# Shaping a minibinder against a mycobacterial YtkA-like domain

We begin with a helical minibinder of 71 residues: SEKARAFGQFANLKRLAAELAPYFTPDLQAELDRLIKTFEEHAEGATDEEREAELRKIRRVVYFVLDHRAN

Its target is a YtkA-like domain-containing protein from Mycobacterium: MIVTGAFLAEAAATVDNKLNVQGGVLSRYTVGPDRAARFVLVVLTQAEAEASDGDRRLDVEIMPPKLDEVPQYRRFEVPEVAIGMFPGFAFFAIEVTLPFDGRWVIVVTCGSGAISLPLLVDGWVPPPSLGI

Here is the predicted structure of the unmutated complex.
């Protein structure tokens, strides 16, 4: 399997065997006080022409803004039925705590290839107080 | 195989790092060179988990430089 494209979204669904996306492409995320984030990784897939290696695994590395901060890891598997003669898709919910503001990078690795997705994270800003 | 996957990823990371050479600071280039040498010397006989752990370190440095190359 080859990943030919990837992006982040607020939500995704399969409707009539087609990909429906809400809030894509997501490149900025504002966290609340708990710094929790929920979003969707969407991948576009294609079968390899002469695949002896049917690797369907996606390794996702959620990289903080600073080198001394520890990345978070996820592993997903694209269903075999989503990979066929025509280009396919899959999507996966990502639930993660983003403890730091700044430019995060999400690296999606499949086989020997990788795609990087930037995500600008900022903290929740309370609304101005009522009183002027 | 997992081993072939790991060596393929390593080769691609080396190629990407070479394309990013103008954006590496001397300290990051030295760190990358150390990580590459460690992989080349030990990965053949390593476990799948050990190869993956080393690849994660290399990927971290390379993609940090990639993300910051325009800034």
């Amino acid at each position: 399997m080859i990943v030919t494209g990837a992006f982040l979204a607020e939500a995704a669904a399969t409707v009539d065997n087609k990909l429906n996306v809400q809030g894509g492409v997501l490149s900025r995320y504002t966290v609340g006080p708990d710094r929790a984030a929920r979003f969707v990784l969407v991948v576009l897939t294609q079968a390899e022409a002469e695949a002896s290696d049917g690797d369907r695994r996606l390794d996702v590395e959620i990289m903080p803004p600073k080198l001394d901060e520890v990345p978070q890891y996820r592993r997903f598997e694209v269903p075999e039925v989503a990979i066929g003669m025509f280009p396919g898709f899959a999507f996966f919910a990502i639930e993660v705590t983003l403890p730091f503001d700044g430019r995060w990078v999400i690296v999606v690795t499949c086989g020997s290839g990788a795609i990087s997705l930037p995500l600008l994270v900022d903290g929740w800003v309370p609304p101005p107080s009522l009183g002027i | 195989s997992e081993k072939a996957r790991a060596f393929g990823q390593f080769a691609n990371l080396k190629r990407l790092a070479a394309e990013l050479a103008p954006y590496f600071t001397p300290d990051l280039q030295a760190e990358l060179d150390r990580l590459i040498k460690t992989f080349e010397e030990h990965a053949e006989g390593a476990t799948d988990e050990e190869r993956e752990a080393e690849l994660r370190k290399i990927r971290r440095v390379v993609y940090f430089v990639l993300d910051h190359r325009a800034n």

The binder's third helix lies across the target's strands, over M63, V105 and V107, and reaches the loop carrying L67. Its first helix meets the target's D55, R57 and the G111–S112 turn. All structures and binding outcomes here are computed, not measured. Each mutant faces the best design so far, the reference, and substitutions always belong to the binder.

## 1. R5K, R60F, Y63I

R5 pairs with target D55 and D59, R60 hydrogen-bonds to the target's L67 loop, and Y63 covers target M63, V107 and S116. The predicted verdict is greatly reduced binding. The mutant cannot be placed reliably, and we cannot single out a cause.

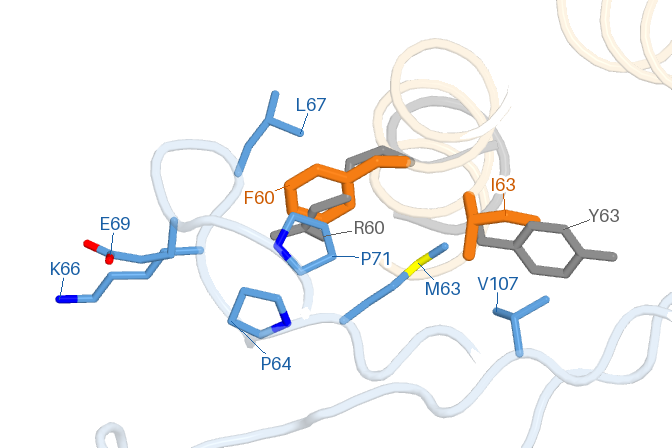
R60F and Y63I near target M63, L67 and V107, with old side chains gray, new ones orange and target residues blue. Only one of the repeated predictions is pictured each time, with dashes for its possible hydrogen bonds; the description keeps to bonds found in a majority of the models.

## 2. F64Y, H68Q

F64 rests on target L67, while H68 grazes target P65. Predicted affinity rises above the reference, so both substitutions carry forward. Y64 keeps the same partner and Q68 has no steady one, leaving the gain unexplained.

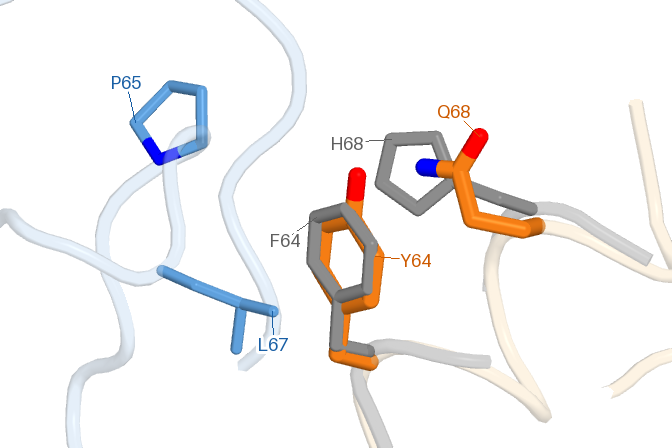
F64Y and H68Q beside target P65 and L67.

## 3. E2D, N12A

E2 pairs with target R57, and N12 hydrogen-bonds to target S112. This change is computed to be roughly neutral, and the reference stays. D2 keeps the salt bridge while A12 loses the hydrogen bonds, suggesting those bonds contribute little.

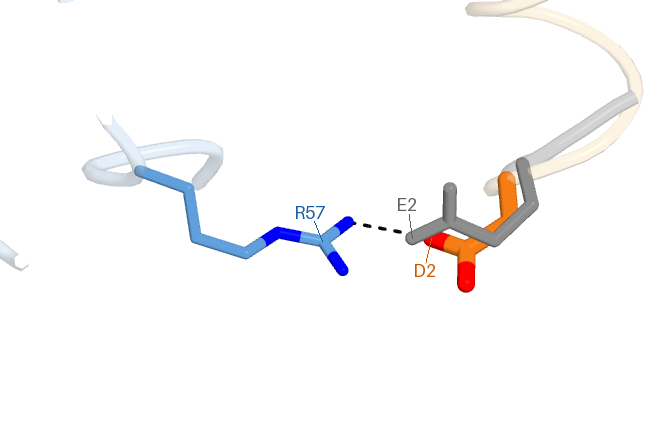
E2D beside target R57.

## 4. Q9S, R56A, D67A

Q9 bonds to the backbone of target G111, R56 leans on target Y73, and D67 pairs with target R103. So here's the prediction: this mutant binds worse. All three shorter side chains only skim the target, so lost contact is the likely cost.

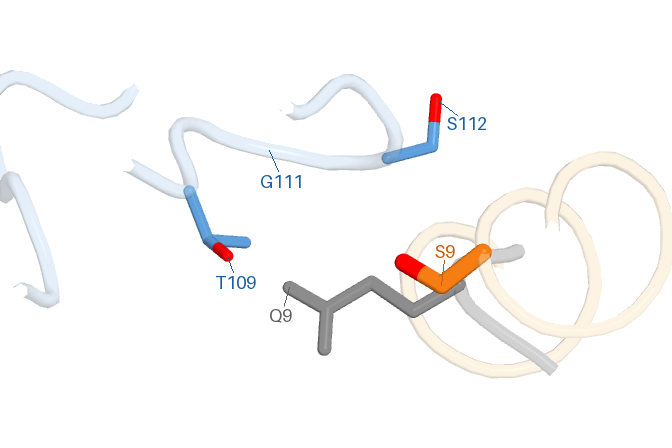
Q9S near target T109, G111 and S112.

## 5. E2D, E54Q, Y64F

E2 pairs with target R57, E54 has no steady partner, and Y64 touches target L67. The computed verdict is essentially unchanged binding, and we keep the reference. D2 loses the bridge this time, while F64 holds its contact. Neither that bridge nor the tyrosine hydroxyl appears essential.

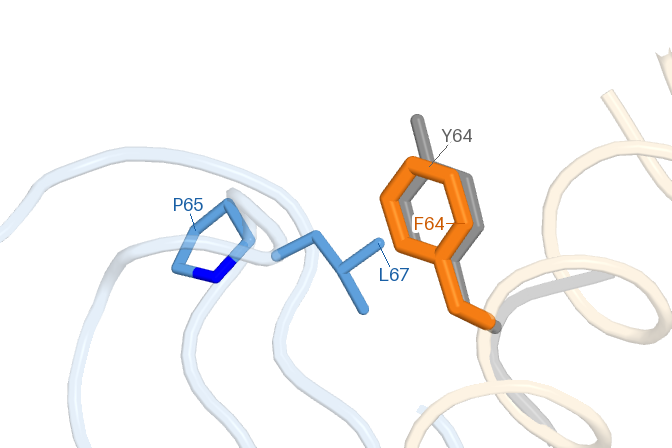
Y64F beside target P65 and L67.

## 6. R59V, R60M, Y64V

R59 forms a salt bridge with target E61, while R60 and Y64 engage the target's L67 loop. Predicted affinity sinks far below the reference. No dependable arrangement emerges, perhaps because these nonpolar replacements can supply neither the bridge nor the hydrogen bonds to the loop.

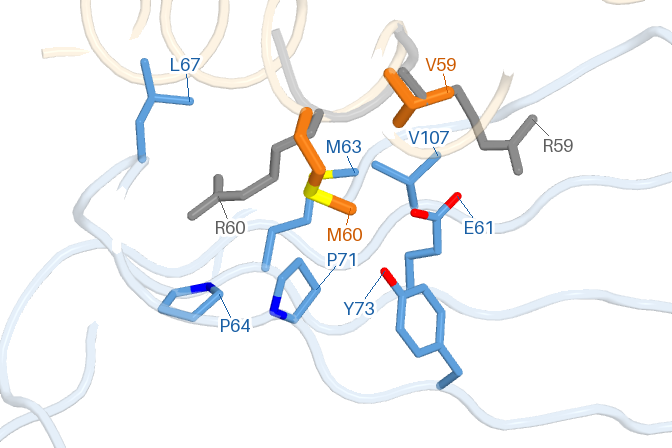
R60M and R59V, laid onto the earlier design's pose, near target E61, M63 and L67.

## 7. R56Y, R60V, Y63R

R56 meets target Y73, R60 grips the target's L67 loop, and Y63 covers target M63 and V107. The change is modelled as strongly destabilizing for binding. The binder's placement becomes uncertain. Putting a charge over nonpolar side chains at position 63 may contribute.

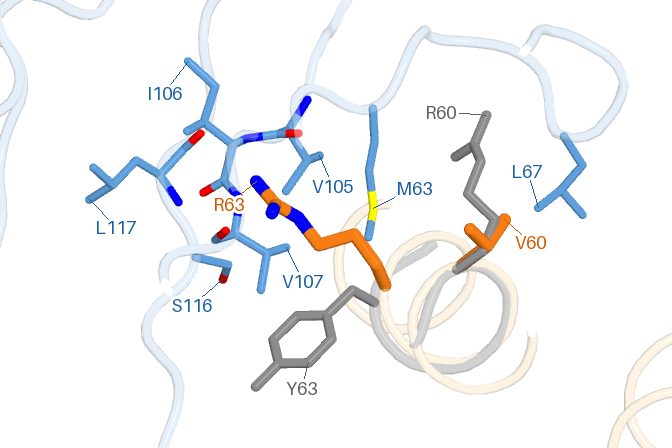
Y63R and R60V, laid onto the earlier design's pose, near target M63, L67 and V107.

## 8. Q9N, R56V, L66V

Q9 bonds to target G111, R56 contacts target Y73, and L66 brushes target S116. Here we expect much worse binding. No convincing complex appears. Shorter reach could matter, as could adding two valines, which suit helices poorly.

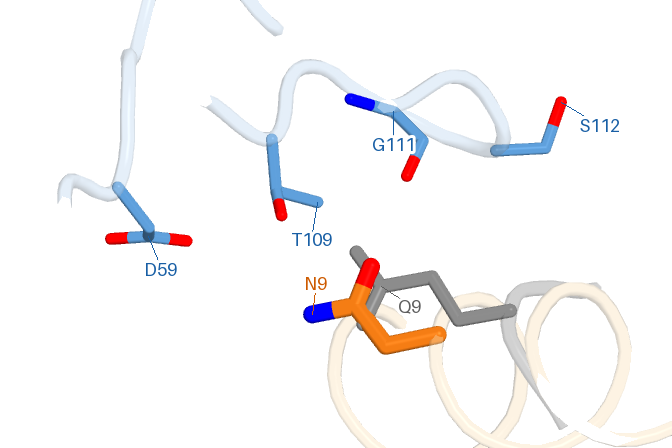
Q9N near target T109, G111 and S112.

## 9. Y63Q, N71Y

Y63 covers target M63, V107 and S116, and the terminal N71 touches target R103. The predicted verdict is sharply reduced binding. Y71 keeps its partner, and Q63 still reaches the strands, even bonding to target S116. Yet binder R60 and D67 lose contacts, suggesting that the ring at 63 helps seat the helix.

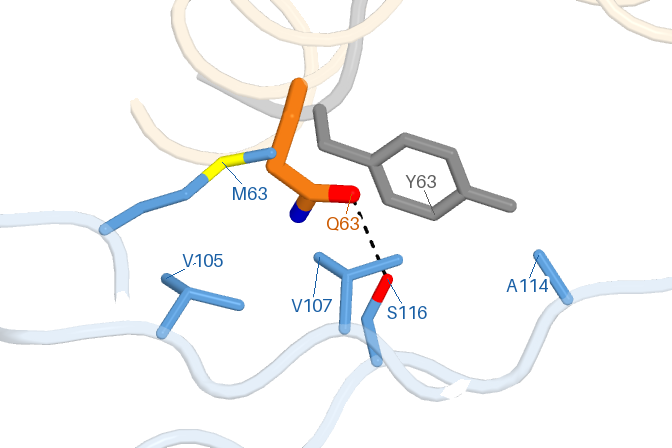
Y63Q among target M63, V105, V107 and S116.

## 10. Q9V, R56F, L66Y

Again, Q9 bonds to target G111, R56 meets target Y73, and L66 grazes target S116. Computed affinity falls far below the reference. Valine's side chain cannot hydrogen-bond as glutamine's does, but without a trustworthy structure that explanation remains tentative.

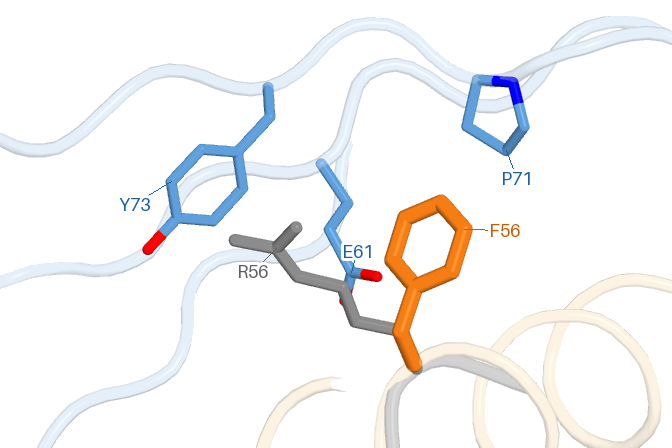
R56F near target E61, P71 and Y73.

## 11. R56M, R59D, D67F

R56 lies against target Y73, while R59 and D67 pair with target E61 and R103, respectively. The change is predicted to destabilize binding severely. No clear binding mode remains. Both charge pairs are removed, and D59 may repel target E61.

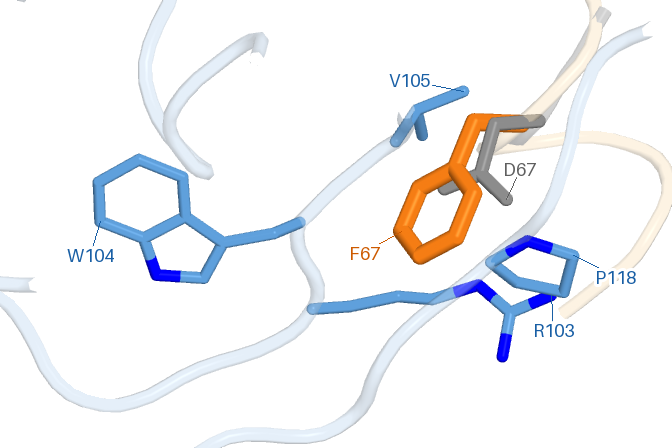
D67F, laid onto the earlier design's pose, near target R103, V105 and P118.

## 12. R60N, Y64P, N71M

R60 and Y64 hold the target's L67 loop, and N71 touches target R103. So here's the prediction: it binds far worse. The complex is left unresolved. Proline lacks the backbone hydrogen that a helix needs, making it a plausible suspect.

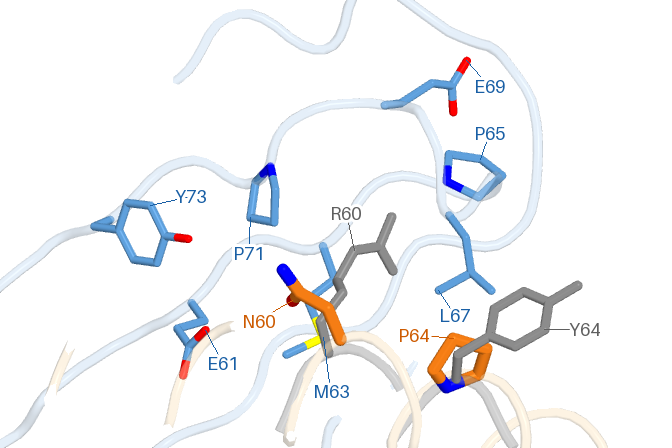
R60N and Y64P, laid onto the earlier design's pose, near target M63, P65 and L67.

## 13. L28D, R60F, D67H

L28, on the second helix, grazes target L67. R60 bonds to the target backbone at P64, K66 and E69, and D67 pairs with target R103. The predicted verdict is improved binding, and all three substitutions enter the reference.

F60 trades those hydrogen bonds for a nonpolar seat among target M63, P64, L67 and P71. H67 lies against target V105 and P118, hydrogen-bonds to target S116, and bonds through its own backbone to target R103. Binder Y64 spreads along the loop, and binder E52 pairs with target R75, while D28 stays peripheral. Better packing probably outweighs the lost polar contacts, though no substitution earns sole credit. R60F also appears in mutant 1, so the surrounding sequence evidently matters.

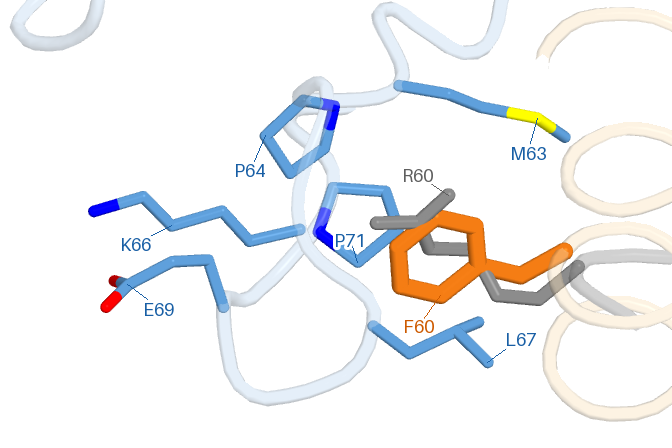
R60F among target M63, P64, L67 and P71.

## 14. F60Y, H67Q

F60 sits against the target's L67 loop, and H67 spans target V105, S116 and P118. Predicted affinity drops far below the reference. Y60 adds hydrogen bonds to the loop backbone, but Q67 loses target S116 and P118. That loss, or the cost of burying a hydroxyl, may outweigh the new bonds.

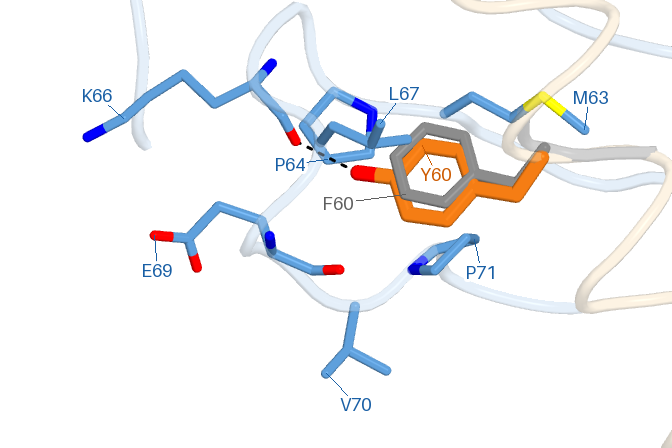
F60Y near target M63, K66, L67 and E69.

## 15. R59Y, F60Y

R59 pairs with target E61, and F60 nestles by target M63 and L67. This change is computed to be strongly destabilizing for binding. The mutant has no reliable placement. Losing the salt bridge could hurt, and F60Y now features in two large setbacks, though never alone.

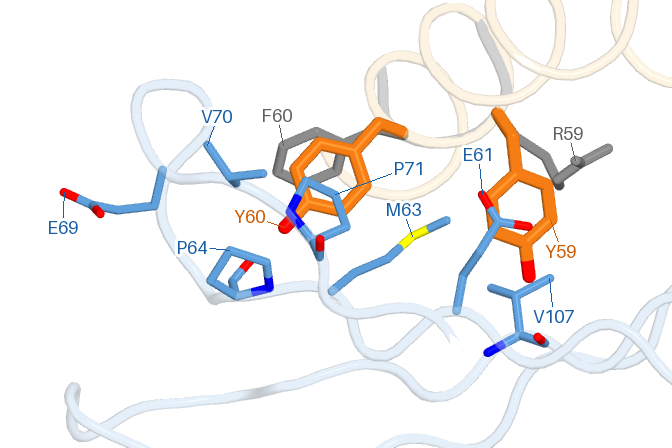
F60Y and R59Y, laid onto the earlier design's pose, near target E61, M63 and P71.

## 16. R56K, F60W

R56 now touches target E61 and Y73, while F60 contacts target M63 and the adjoining loop. Here we expect much weaker binding. K56 keeps only Y73. W60 bonds to the backbone of target L67, but binder E52, Y64 and H67 all lose contacts. The larger ring may be nudging the helix out of position.

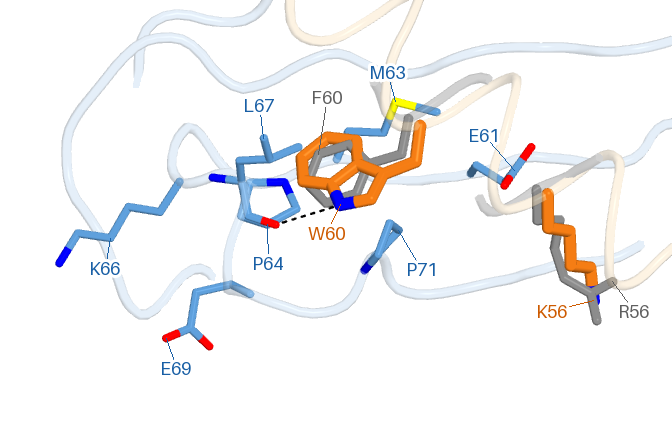
F60W and R56K near target E61, M63, L67 and P71.

## 17. Q9T, R56H

Q9 bonds to the backbone of target G111, and R56 lies along target E61 and Y73. The modelled verdict is greatly reduced binding. H56 gains a hydrogen bond to target E61, but T9 loses its bond, and binder Y64 and H67 shed contacts. The reach of the original side chains probably matters.

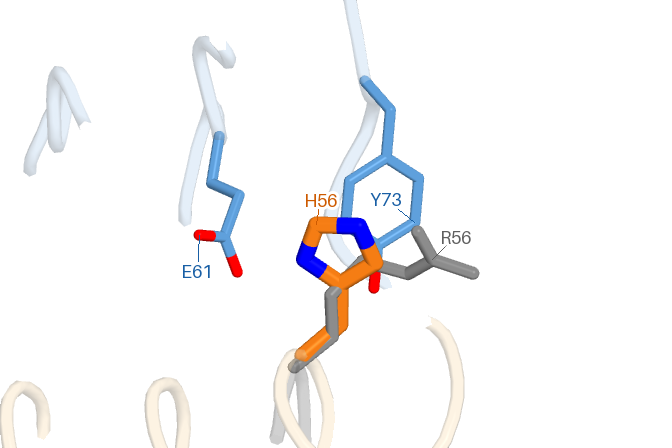
R56H beside target E61 and Y73.

## 18. E50W, V61L, L66K

On the third helix, E50 has no steady target partner, while V61 and L66 only brush target L67 and S116, respectively. Predicted affinity rises above the reference, and we carry all three forward. L61 now rests against target L67, whereas W50 stays clear and K66 stays marginal. Leucine's extra reach is a plausible reason, although it is not tested alone.

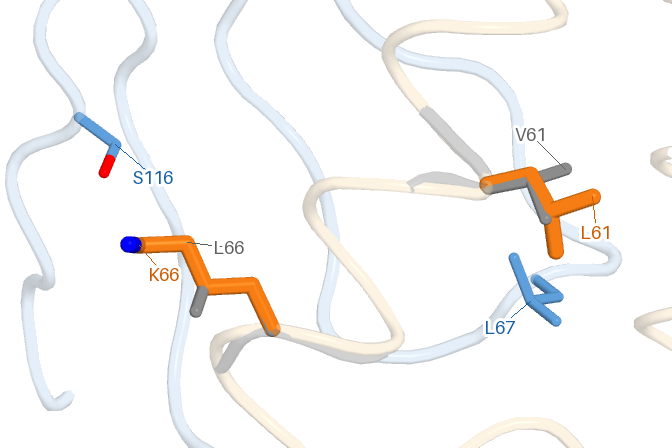
V61L and L66K near target L67 and S116.

## 19. P22G, Y64V, Q68N

P22 makes no steady target contact, Y64 covers target P65, K66 and L67, and Q68 now bonds to the backbone of target R103. The change is predicted to destabilize binding, so the reference stands. N68 keeps the bond, but V64 touches only target M63 and L67, and binder R59 loses some packing. Reduced loop coverage may be responsible, as may the flexibility of glycine.

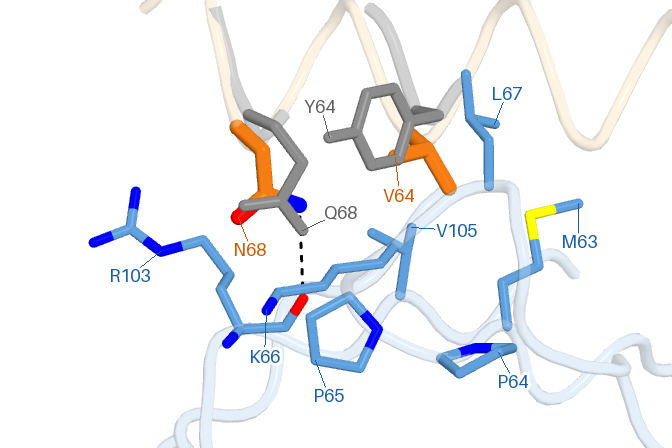
Y64V and Q68N near target P65, K66, L67 and R103.

## What this target wants

The best design is mutant 18, predicted to bind far better than the start: SEKARAFGQFANLKRLAAELAPYFTPDDQAELDRLIKTFEEHAEGATDEWREAELRKIRFLVYYVKHQRAN

It carries L28D, E50W, R60F, V61L, F64Y, L66K, D67H and H68Q, and its interface is modelled with confidence.

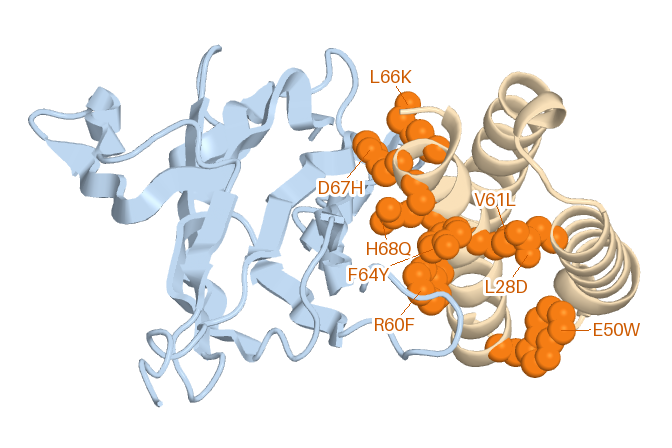
The whole final complex, with the target pale blue, the binder pale orange and side chains that differ from the start as orange spheres.

The predictions favor a third helix with a largely aromatic, nonpolar face. Phenylalanine at 60, leucine at 61 and an aromatic ring at 64 gather around target L67. Tyrosine at 63 covers target M63 and V107, and histidine at 67 combines packing with a hydrogen bond to target S116.

Around that core, they favor long polar side chains: R59 for target E61, R56 for target Y73, and Q9 for the backbone of target G111. Binder positions 2, 12 and 54 appear more forgiving.

Because the substitutions come in groups, these preferences are inferences. Still, the predictions argue against shortening 9 and 56, removing the positive charge at 59, enlarging the phenylalanine at 60, giving up the rings at 63 and 64, or putting proline in the contact helix. They favor keeping that whole helix seated over adding a hydrogen bond at any one spot.